# Antibody substitutions against a ribosomal protein/NADH dehydrogenase domain-containing protein

Target, a eukaryotic ribosomal protein/NADH dehydrogenase domain-containing protein: MAWTGTLSRSVKEIRFLFCQSSPASFAAREFVKKNYAEIKSRNPSVPFLVRECSGVQPQLWARYEMGVERCVNLDGLTEAQIDRKLQELAKIGESAKAK

Starting antibody Fv: VH: QVQLVQSGAEVKKPGSSVKVSCKASGGNFRNWGIGWVRQAPGQGLEWVGSVLVDFGTPNYARKFQGRVTITADKSSNIAYMELTSLRFEDTAVYYCARDWGDDGSSPQSTLSSPMDVWGQGTTVTVSS VL: QSALTQPPSASGSPGQSVTISCTGTYNDDDYEDFVSWYQQHAGKVPKLMIFEVNRRPSGVPDRFSGSKSGNTASLTVSGLQAEDEADYYCSSETDSVGVYVFGGGTKLTVL

This is the structural model for those sequences.
Amino acid sequence: MAWTGTLSRSVKEIRFLFCQSSPASFAAREFVKKNYAEIKSRNPSVPFLVRECSGVQPQLWARYEMGVERCVNLDGLTEAQIDRKLQELAKIGESAKAK
Amino acid sequence: QVQLVQSGAEVKKPGSSVKVSCKASGGNFRNWGIGWVRQAPGQGLEWVGSVLVDFGTPNYARKFQGRVTITADKSSNIAYMELTSLRFEDTAVYYCARDWGDDGSSPQSTLSSPMDVWGQGTTVTVSS
Amino acid sequence: QSALTQPPSASGSPGQSVTISCTGTYNDDDYEDFVSWYQQHAGKVPKLMIFEVNRRPSGVPDRFSGSKSGNTASLTVSGLQAEDEADYYCSSETDSVGVYVFGGGTKLTVL
């Protein structure tokens, strides 16, 4: 995942919100389980928050400059699609920086 | 249904400025990008710039850097493009378009997405 | 890169396939490259036909398809119909994130 090195320059914080056991959150749990360590090691200054709550829909949040946030509903997505959405959130942050 | 409605045609003199408005309805404007594209008579499409509405930070094509200002007013759902120091070659139809930055209405959406909804165009004529 | 090259014209007979090329697309080291294609009939606003290289918006017939190899994207129109006669533009991001460029356009004529 070559793009993951961009997170430190593009986002302030990443948050995953999902249910610890529901089938709807399975892909999100697996994505975090498989990728958290590598993403965090590449971006040590970026908080990666993982929140497990019973009954929640799986969600991916990015926080940017000036308090701007974006949320992506992860319900129905595969792990590859979740990867794609995280990449898109990073690209938005980079696109929004002053040039 | 998402719509973009632009301000009316303008006739301007060389050296003056024009400010075109683009009013959005039918969606969550603050989550969008608004791109601006122009087309001179008989010519192709030319990307001018864009703004990510909620961020307020614009991007401009190098050709227009220093002459164009693109802004958005989240409270009124209106984006603006202002072009200064007008020349005869700035005569064109100016389009606004939503850059599809939807927050995931479906797995098929893309947050850095293409211009899927277009305004009707605003003809700007630069004439002495 | 700041320029996309398209042939100025293309033609085909009804029922044939026509491919329009778009050369000079940027290949991003960090992000996936995205190419879009727009159709414009005379006097009308442009319409998105293809995004993300090969995806179609709802309502666009599947005889419109896209592909990309290296720095060249292609739009293929199969089963050519009279209403496909229009100008076609590719668009791609430049090496500056969030900055885009259009190709020069291709006039497609249905013979």
């Amino acid at each position: 995942m070559a793009w993951t090195g961009t997170l430190s320059r593009s986002v302030k914080e990443i948050r995953f919100l999902f249910c610890q056991s529901s089938p709807a959150s399975f892909a999100a749990r697996e994505f975090v389980k498989k990728n958290y360590a590598e993403i965090k090691s590449r971006n040590p200054s970026v908080p990666f928050l993982v929140r497990e709550c019973s009954g929640v829909q799986p969600q991916l949040w990015a926080r940017y400059e000036m308090g701007v946030e974006r949320c992506v509903n992860l319900d129905g997505l595969t792990e590859a699609q979740i990867d794609r959405k995280l990449q898109e959130l990073a690209k938005i942050g980079e696109s929004a920086k002053a040039k | 249904q998402v719509q973009l409605v632009q301000s009316g045609a303008e006739v301007k003199k060389p050296g003056s400025s024009v400010k075109v408005s683009c009013k959005a309805s039918g969606g969550n404007f603050r989550n969008w990008g608004i791109g601006w594209v122009r087309q001179a008579p008989g010519q192709g499409l030319e990307w001018v710039g864009s703004v990510l509405v909620d961020f307020g930070t614009p991007n401009y094509a190098r050709k227009f850097q220093g002459r164009v200002t693109i802004t958005a007013d989240k409270s009124s759902n209106i984006a603006y493009m202002e072009l200064t120091s007008l020349r005869f070659e700035d005569t064109a139809v100016y389009y606004c378009a939503r850059d599809w930055g939807d927050d995931g209405s479906s797995p098929q959406s893309t947050l850095s997405s293409p211009m899927d909804v277009w305004g009707q165009g605003t003809t700007v004529t630069v004439s002495s | 890169q700041s320029a996309l090259t398209q042939p100025p014209s293309a033609s085909g007979s009804p029922g044939q396939s026509v491919t329009i090329s778009c050369t000079g697309t940027y290949n991003d080291d960090d992000y996936e490259d995205f190419v879009s294609w727009y159709q414009q009939h005379a006097g009308k606003v442009p319409k998105l036909m293809i995004f993300e290289v090969n995806r179609r918006p709802s309502g666009v017939p599947d005889r419109f398809s896209g592909s990309k190899s290296g720095n060249t994207a292609s739009l293929t129109v199969s089963g050519l119909q009279a209403e496909d006669e229009a100008d076609y533009y590719c668009s791609s991001e430049t090496d500056s994130v969030g900055v885009y460029v259009f190709g020069g356009g291709t006039k497609l004529t249905v013979l």

The site combines target helices around Trp3–Arg9 and Gln81–Ala96 with strands carrying Tyr64, Val68 and Arg70–Asn73. Numbering is sequential along each chain, and "the parent" means the best design so far. Every structure, gain, loss and tie here is computed rather than measured.

## Design 1: heavy-chain T110R, light-chain S96F

Problem: How do two larger side chains fare?

Solution: The design ranks far lower. Heavy-chain Thr110 hydrogen-bonds to target Glu88 in the parent, while light-chain Ser96 has no consistent partner. The new complex cannot be modelled reliably, leaving the cause open.

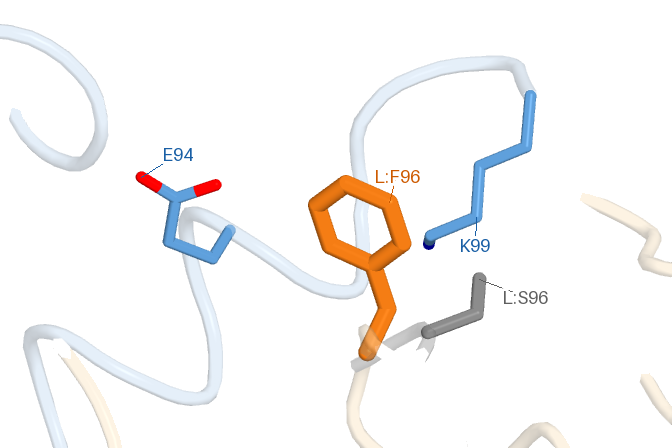
Light-chain S96F, old side chain gray and new orange, with target Glu94 and Lys99 in blue. In every panel, a dashed line is a polar contact in that particular model; the text counts only contacts that most of the models share.

## Design 2: heavy-chain D103G, light-chain V97T

Problem: What follows from removing a carboxylate and adding a hydroxyl?

Solution: Predicted binding is much weaker, with no dependable pose. The parent's heavy-chain Asp103 only grazes target Cys71 and Val72, while light-chain Val97 rests against target Lys91, Glu94 and Ser95. Glycine may loosen its loop, or threonine may disturb that packing.

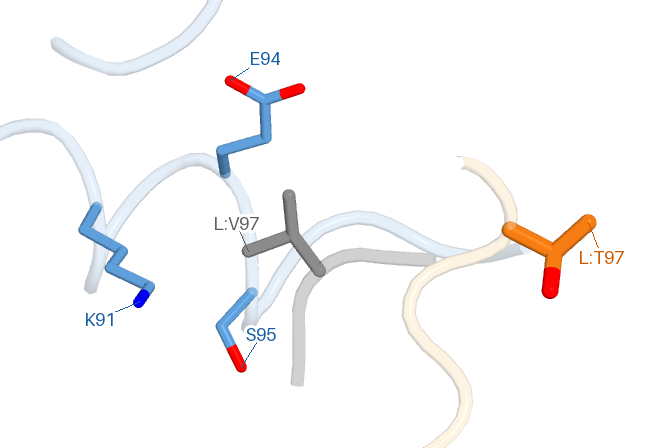
Light-chain V97T, overlaid on the parent's pose, with target Lys91, Glu94 and Ser95.

## Design 3: heavy-chain R30N and L52F

Problem: What happens with one charge fewer and one ring more?

Solution: The pair underperforms badly in silico, and its placement is uncertain. In the parent, heavy-chain Arg30 brushes target Arg70, and heavy-chain Leu52 lies against target Ser95 and Ala96, where phenylalanine might not fit.

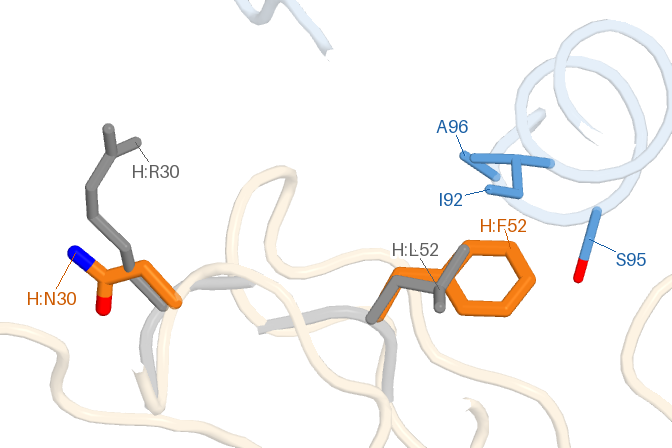
Heavy-chain L52F and R30N, overlaid on the parent's pose, with target Ile92, Ser95 and Ala96.

## Design 4: heavy-chain F55L, light-chain E32D

Problem: How do smaller residues of similar chemistry compare?

Solution: The modelled interaction gets much weaker. Heavy-chain Phe55 normally covers target Tyr64, Val68, Ile92 and Ala96, and light-chain Glu32 makes a backbone hydrogen bond to target Gln87. Leucine may underfill that hydrophobic patch, though no reliable structure confirms it.

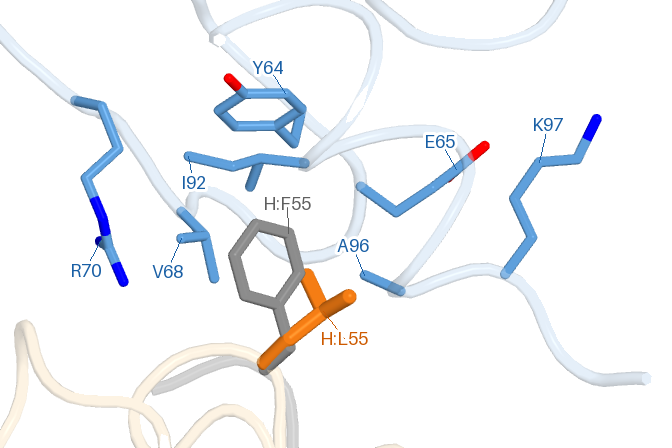
Heavy-chain F55L, overlaid on the parent's pose, with target Tyr64, Val68, Ile92 and Ala96.

## Design 5: heavy-chain L52S and S109Y

Problem: What if one side chain shrinks while another grows?

Solution: This design ranks far lower and finds no convincing pose. Serine gives up the nonpolar bulk that heavy-chain Leu52 sets against target Ser95 and Ala96. Heavy-chain Ser109 only skims target Lys85 and Glu88 in the parent. The two effects cannot be separated.

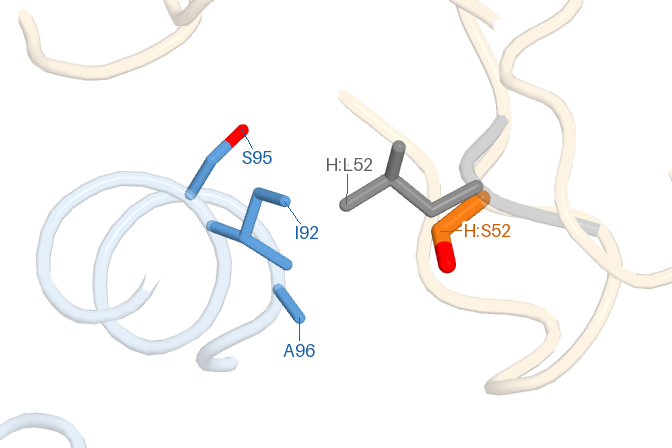
Heavy-chain L52S, overlaid on the parent's pose, with target Ile92, Ser95 and Ala96.

## Design 6: heavy-chain T110D, light-chain V97H

Problem: What do a carboxylate and an imidazole do here?

Solution: Together they are predicted to stabilize the complex, and both carry forward. Heavy-chain position 110 trades its hydrogen bond to target Glu88 for a backbone bond to target Lys85. Target Glu88 now bonds to heavy-chain Ser112 but loses its packing with heavy-chain Leu111.

Light-chain His97 hydrogen-bonds to target Lys91, which valine only packs against, and retains contact with target Glu94 and Lys99. A polar ring plausibly suits this charged surface, but neither substitution is tested alone.

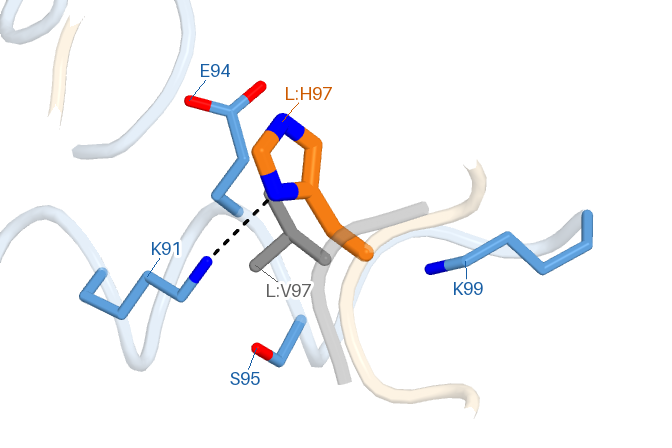
Light-chain V97H with target Lys91, Glu94, Ser95 and Lys99.

## Design 7: heavy-chain N31Y and S109Y

Problem: How do tyrosines compare with two small polar residues?

Solution: The design outperforms the parent in silico and replaces it. Heavy-chain Tyr31 still leans on target Arg70, without asparagine's backbone hydrogen bond. Where serine makes only glancing contact, heavy-chain Tyr109 lies across target Gln59, Cys71 and Asn73, suggesting that a flat ring suits these strands.

The pose also shifts. Heavy-chain Asp54 and Asp110 form salt bridges with target Arg70, and heavy-chain Trp100 and light-chain His97 hydrogen-bond to target Glu88. Some contacts with target Val68, Ala96 and Lys99 disappear. The gain may reflect this whole rearrangement.

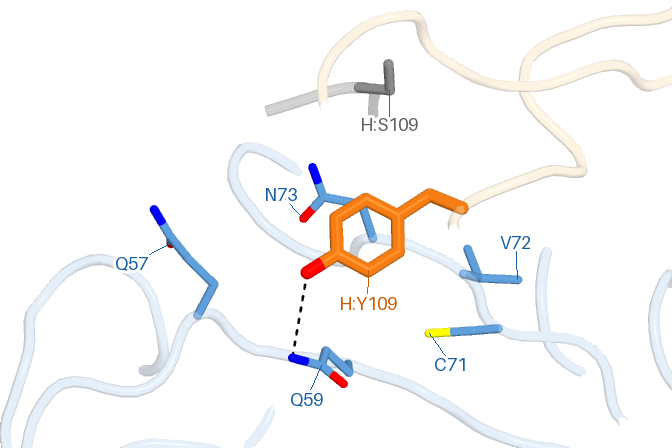
Heavy-chain S109Y, with the old binder overlaid on the new pose, beside target Gln59, Cys71 and Asn73.

## Design 8: heavy-chain Y109S and L111I

Problem: What comes of restoring serine and moving a methyl branch?

Solution: Predicted binding is weaker. Heavy-chain Ser109 hardly reaches target Asn73, giving up tyrosine's strand packing. Heavy-chain Leu111 nestles among target Val72, Glu88, Leu89 and Ile92, whereas isoleucine here holds no steady contact. Either loss could contribute.

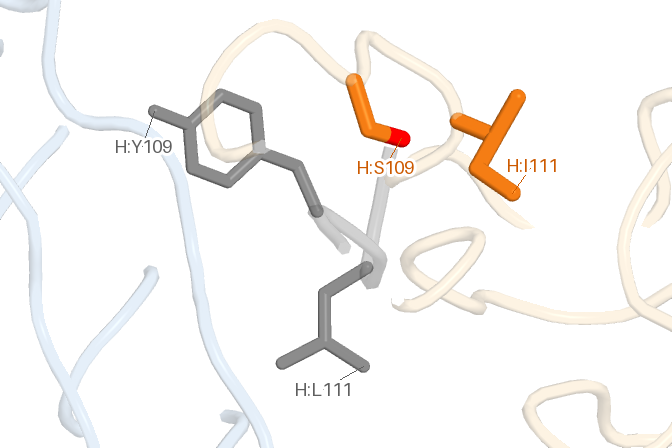
Heavy-chain L111I and Y109S, with the old binder overlaid on the new pose and no target residue near enough to draw.

## Design 9: heavy-chain P58A and L111I

Problem: How does isoleucine fare alongside a proline replacement?

Solution: The ranking is essentially unchanged, so the parent stays. Heavy-chain position 58 has no lasting target contact either way. Heavy-chain Ile111 keeps the packing with target Val72, Leu89 and Ile92, and its backbone bonds to target Cys71 instead of Lys85. Isoleucine seems tolerable in this context.

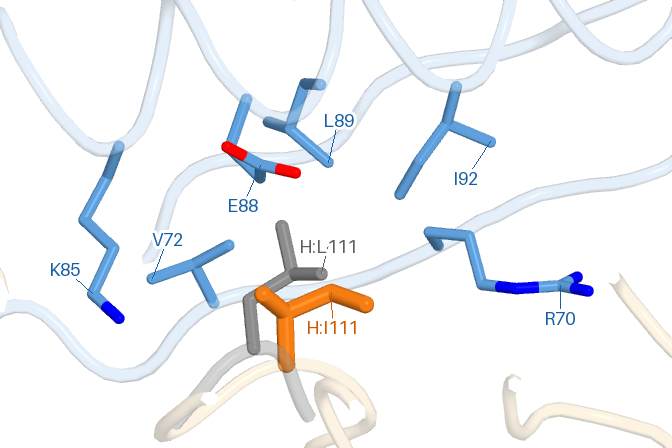
Heavy-chain L111I with target Val72, Leu89 and Ile92.

## Design 10: heavy-chain Y109P, light-chain H97P

Problem: What if prolines replace two aromatic residues?

Solution: The modelled interaction gets weaker. Heavy-chain Pro109 meets target Trp61 instead of Gln59, Cys71 and Asn73. Light-chain Pro97 touches target Glu94 and Ser95 but lacks histidine's hydrogen bonds to target Glu88 and Ser95. Proline's short reach and lack of a donor may both matter.

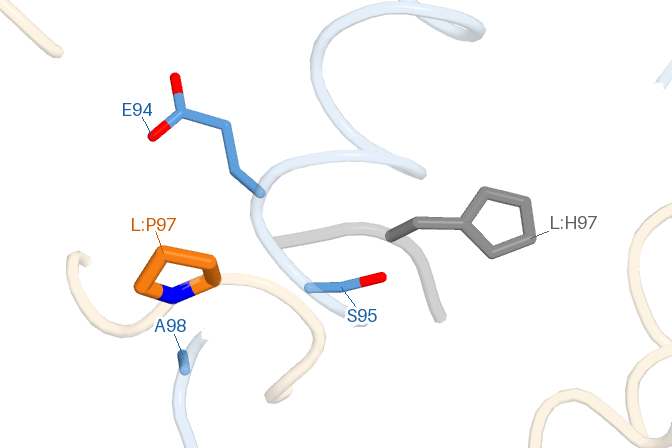
Light-chain H97P, with the old binder overlaid on the new pose, beside target Glu94, Ser95 and Ala98.

## Design 11: heavy-chain Y31N and L111I

Problem: How does restoring asparagine combine with isoleucine?

Solution: The combination ranks far lower. Heavy-chain Asn31 swaps packing against target Arg70 for a backbone hydrogen bond, and heavy-chain Ile111 retains only target Val72 and Leu89. Heavy-chain Trp100 also loses its bond to target Glu88. Design 9 casts suspicion on Y31N, without isolating it.

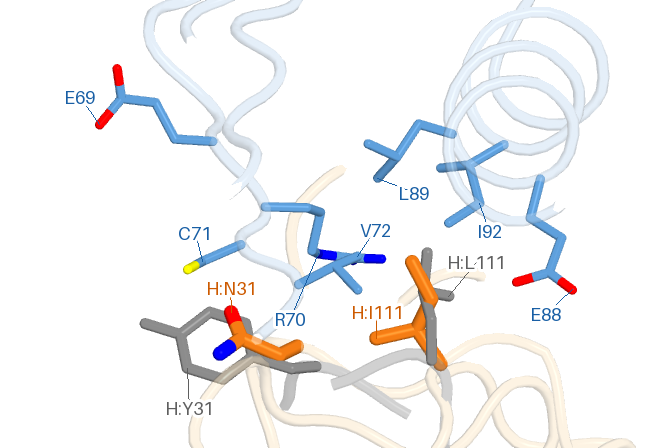
Heavy-chain L111I and Y31N with target Arg70, Val72 and Leu89.

## Design 12: heavy-chain L52V and D110N

Problem: What results from shortening leucine and neutralizing aspartate?

Solution: The pair is predicted to destabilize the complex greatly, and no trustworthy pose emerges. Asparagine cannot reproduce the salt bridge from heavy-chain Asp110 to target Arg70, and valine may fall short of leucine's partner, target Ser95.

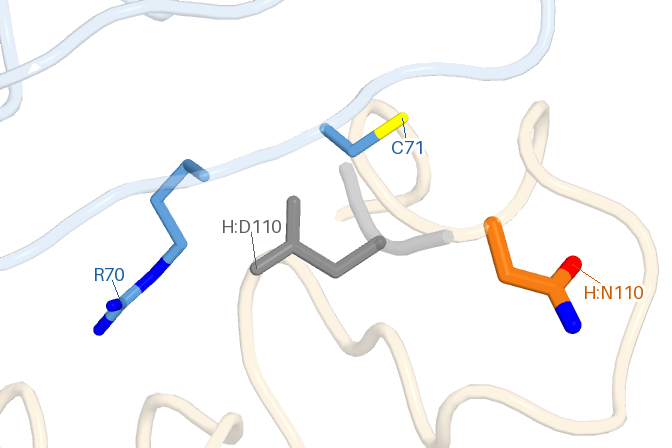
Heavy-chain D110N, overlaid on the parent's pose, with target Arg70 and Cys71.

## Design 13: heavy-chain Y31D and L111M

Problem: How do an acid and a flexible hydrophobic residue fare?

Solution: Predicted binding is far weaker. Aspartate removes the ring lying against target Arg70, and methionine may fit target Val72, Leu89 and Ile92 less snugly than leucine. The new contacts are too uncertain to check either idea.

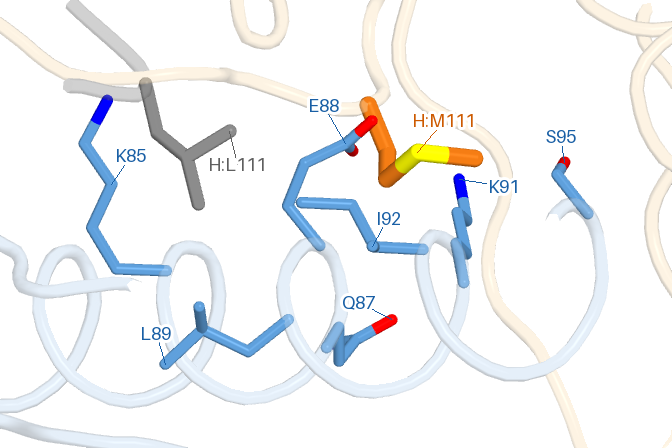
Heavy-chain L111M, overlaid on the parent's pose, with target Glu88, Leu89 and Ile92.

## Design 14: heavy-chain F55L, light-chain R55K

Problem: What happens when shape changes but charge does not?

Solution: The design underperforms severely in silico, with its pose unresolved. The parent's light-chain Arg55 touches target Gln81, near the like-charged Lys85. As in design 4, removing heavy-chain Phe55 from the target's hydrophobic patch is a plausible, unproven cause.

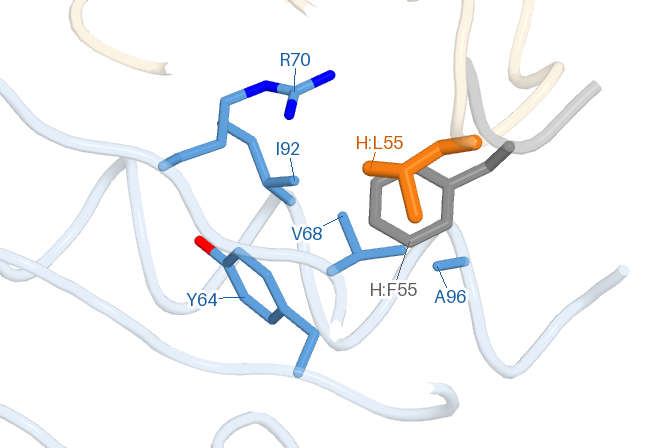
Heavy-chain F55L with target Tyr64, Val68, Ile92 and Ala96.

## Design 15: heavy-chain Y109W and S112I

Problem: What does extra bulk in CDR-H3 do?

Solution: The modelled interaction gets far weaker. Of tyrosine's partners, heavy-chain Trp109 keeps only target Cys71. Heavy-chain Ile112 loses serine's backbone bond to target Lys85, and heavy-chain Trp100 no longer bonds to target Glu88. The added bulk may unseat the loop.

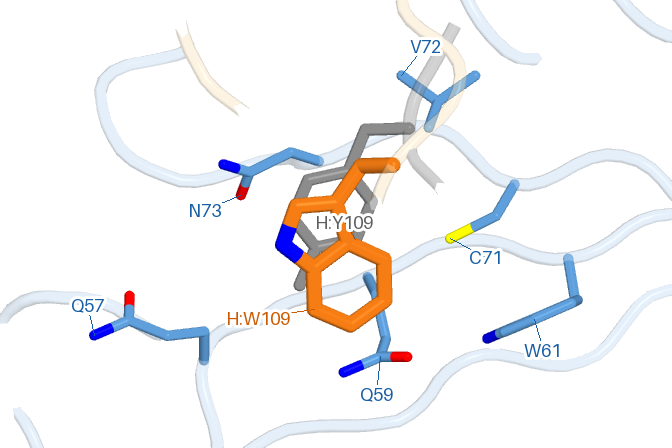
Heavy-chain Y109W with target Gln59, Cys71 and Asn73.

## Design 16: heavy-chain Y31N, light-chain H97L

Problem: How do asparagine and leucine compare with two rings?

Solution: They rank far lower, yielding no credible pose. Heavy-chain Tyr31 is no longer there to cover target Arg70, and leucine's side chain cannot replace the hydrogen bond from light-chain His97 to target Glu88. Either could be responsible.

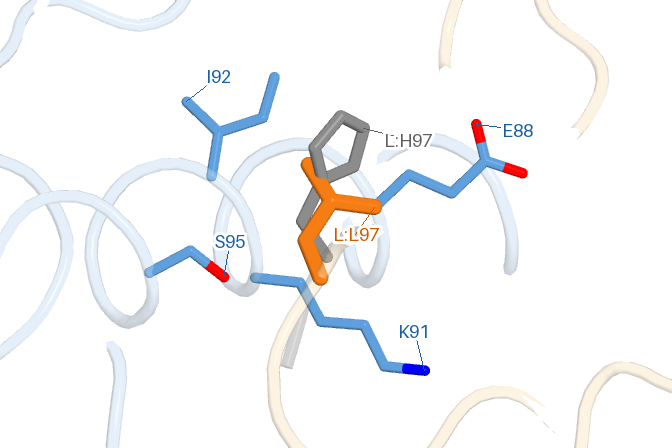
Light-chain H97L with target Glu88, Lys91, Ile92 and Ser95.

## What this target wants

Design 7 is the best overall and ranks far higher than the start. It carries heavy-chain N31Y, S109Y and T110D, plus light-chain V97H.

Final sequence: VH: QVQLVQSGAEVKKPGSSVKVSCKASGGNFRYWGIGWVRQAPGQGLEWVGSVLVDFGTPNYARKFQGRVTITADKSSNIAYMELTSLRFEDTAVYYCARDWGDDGSSPQYDLSSPMDVWGQGTTVTVSS VL: QSALTQPPSASGSPGQSVTISCTGTYNDDDYEDFVSWYQQHAGKVPKLMIFEVNRRPSGVPDRFSGSKSGNTASLTVSGLQAEDEADYYCSSETDSHGVYVFGGGTKLTVL

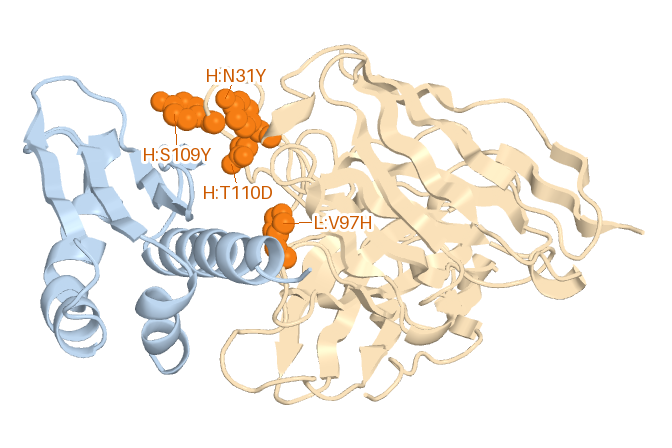
The final complex, target pale blue and binder pale orange, with substituted side chains as orange spheres.

Along the target's strands, the predictions favor tyrosines at heavy-chain positions 31 and 109, with heavy-chain Asp54 and Asp110 pairing with target Arg70. Against its hydrophobic patches they favor aromatic heavy-chain Phe55 and a branched aliphatic residue at heavy-chain position 111. Target Glu88 takes hydrogen bonds from light-chain His97 and heavy-chain Trp100, while light-chain Asp30 and Tyr31, never varied, hold the target's N-terminal helix.

The predictions disfavor designs that replace heavy-chain Leu52, Phe55 or either new tyrosine, neutralize heavy-chain Asp110, enlarge heavy-chain Ser112, or make light-chain His97 nonpolar. Because every substitution comes with a partner, these preferences for single positions remain inferences.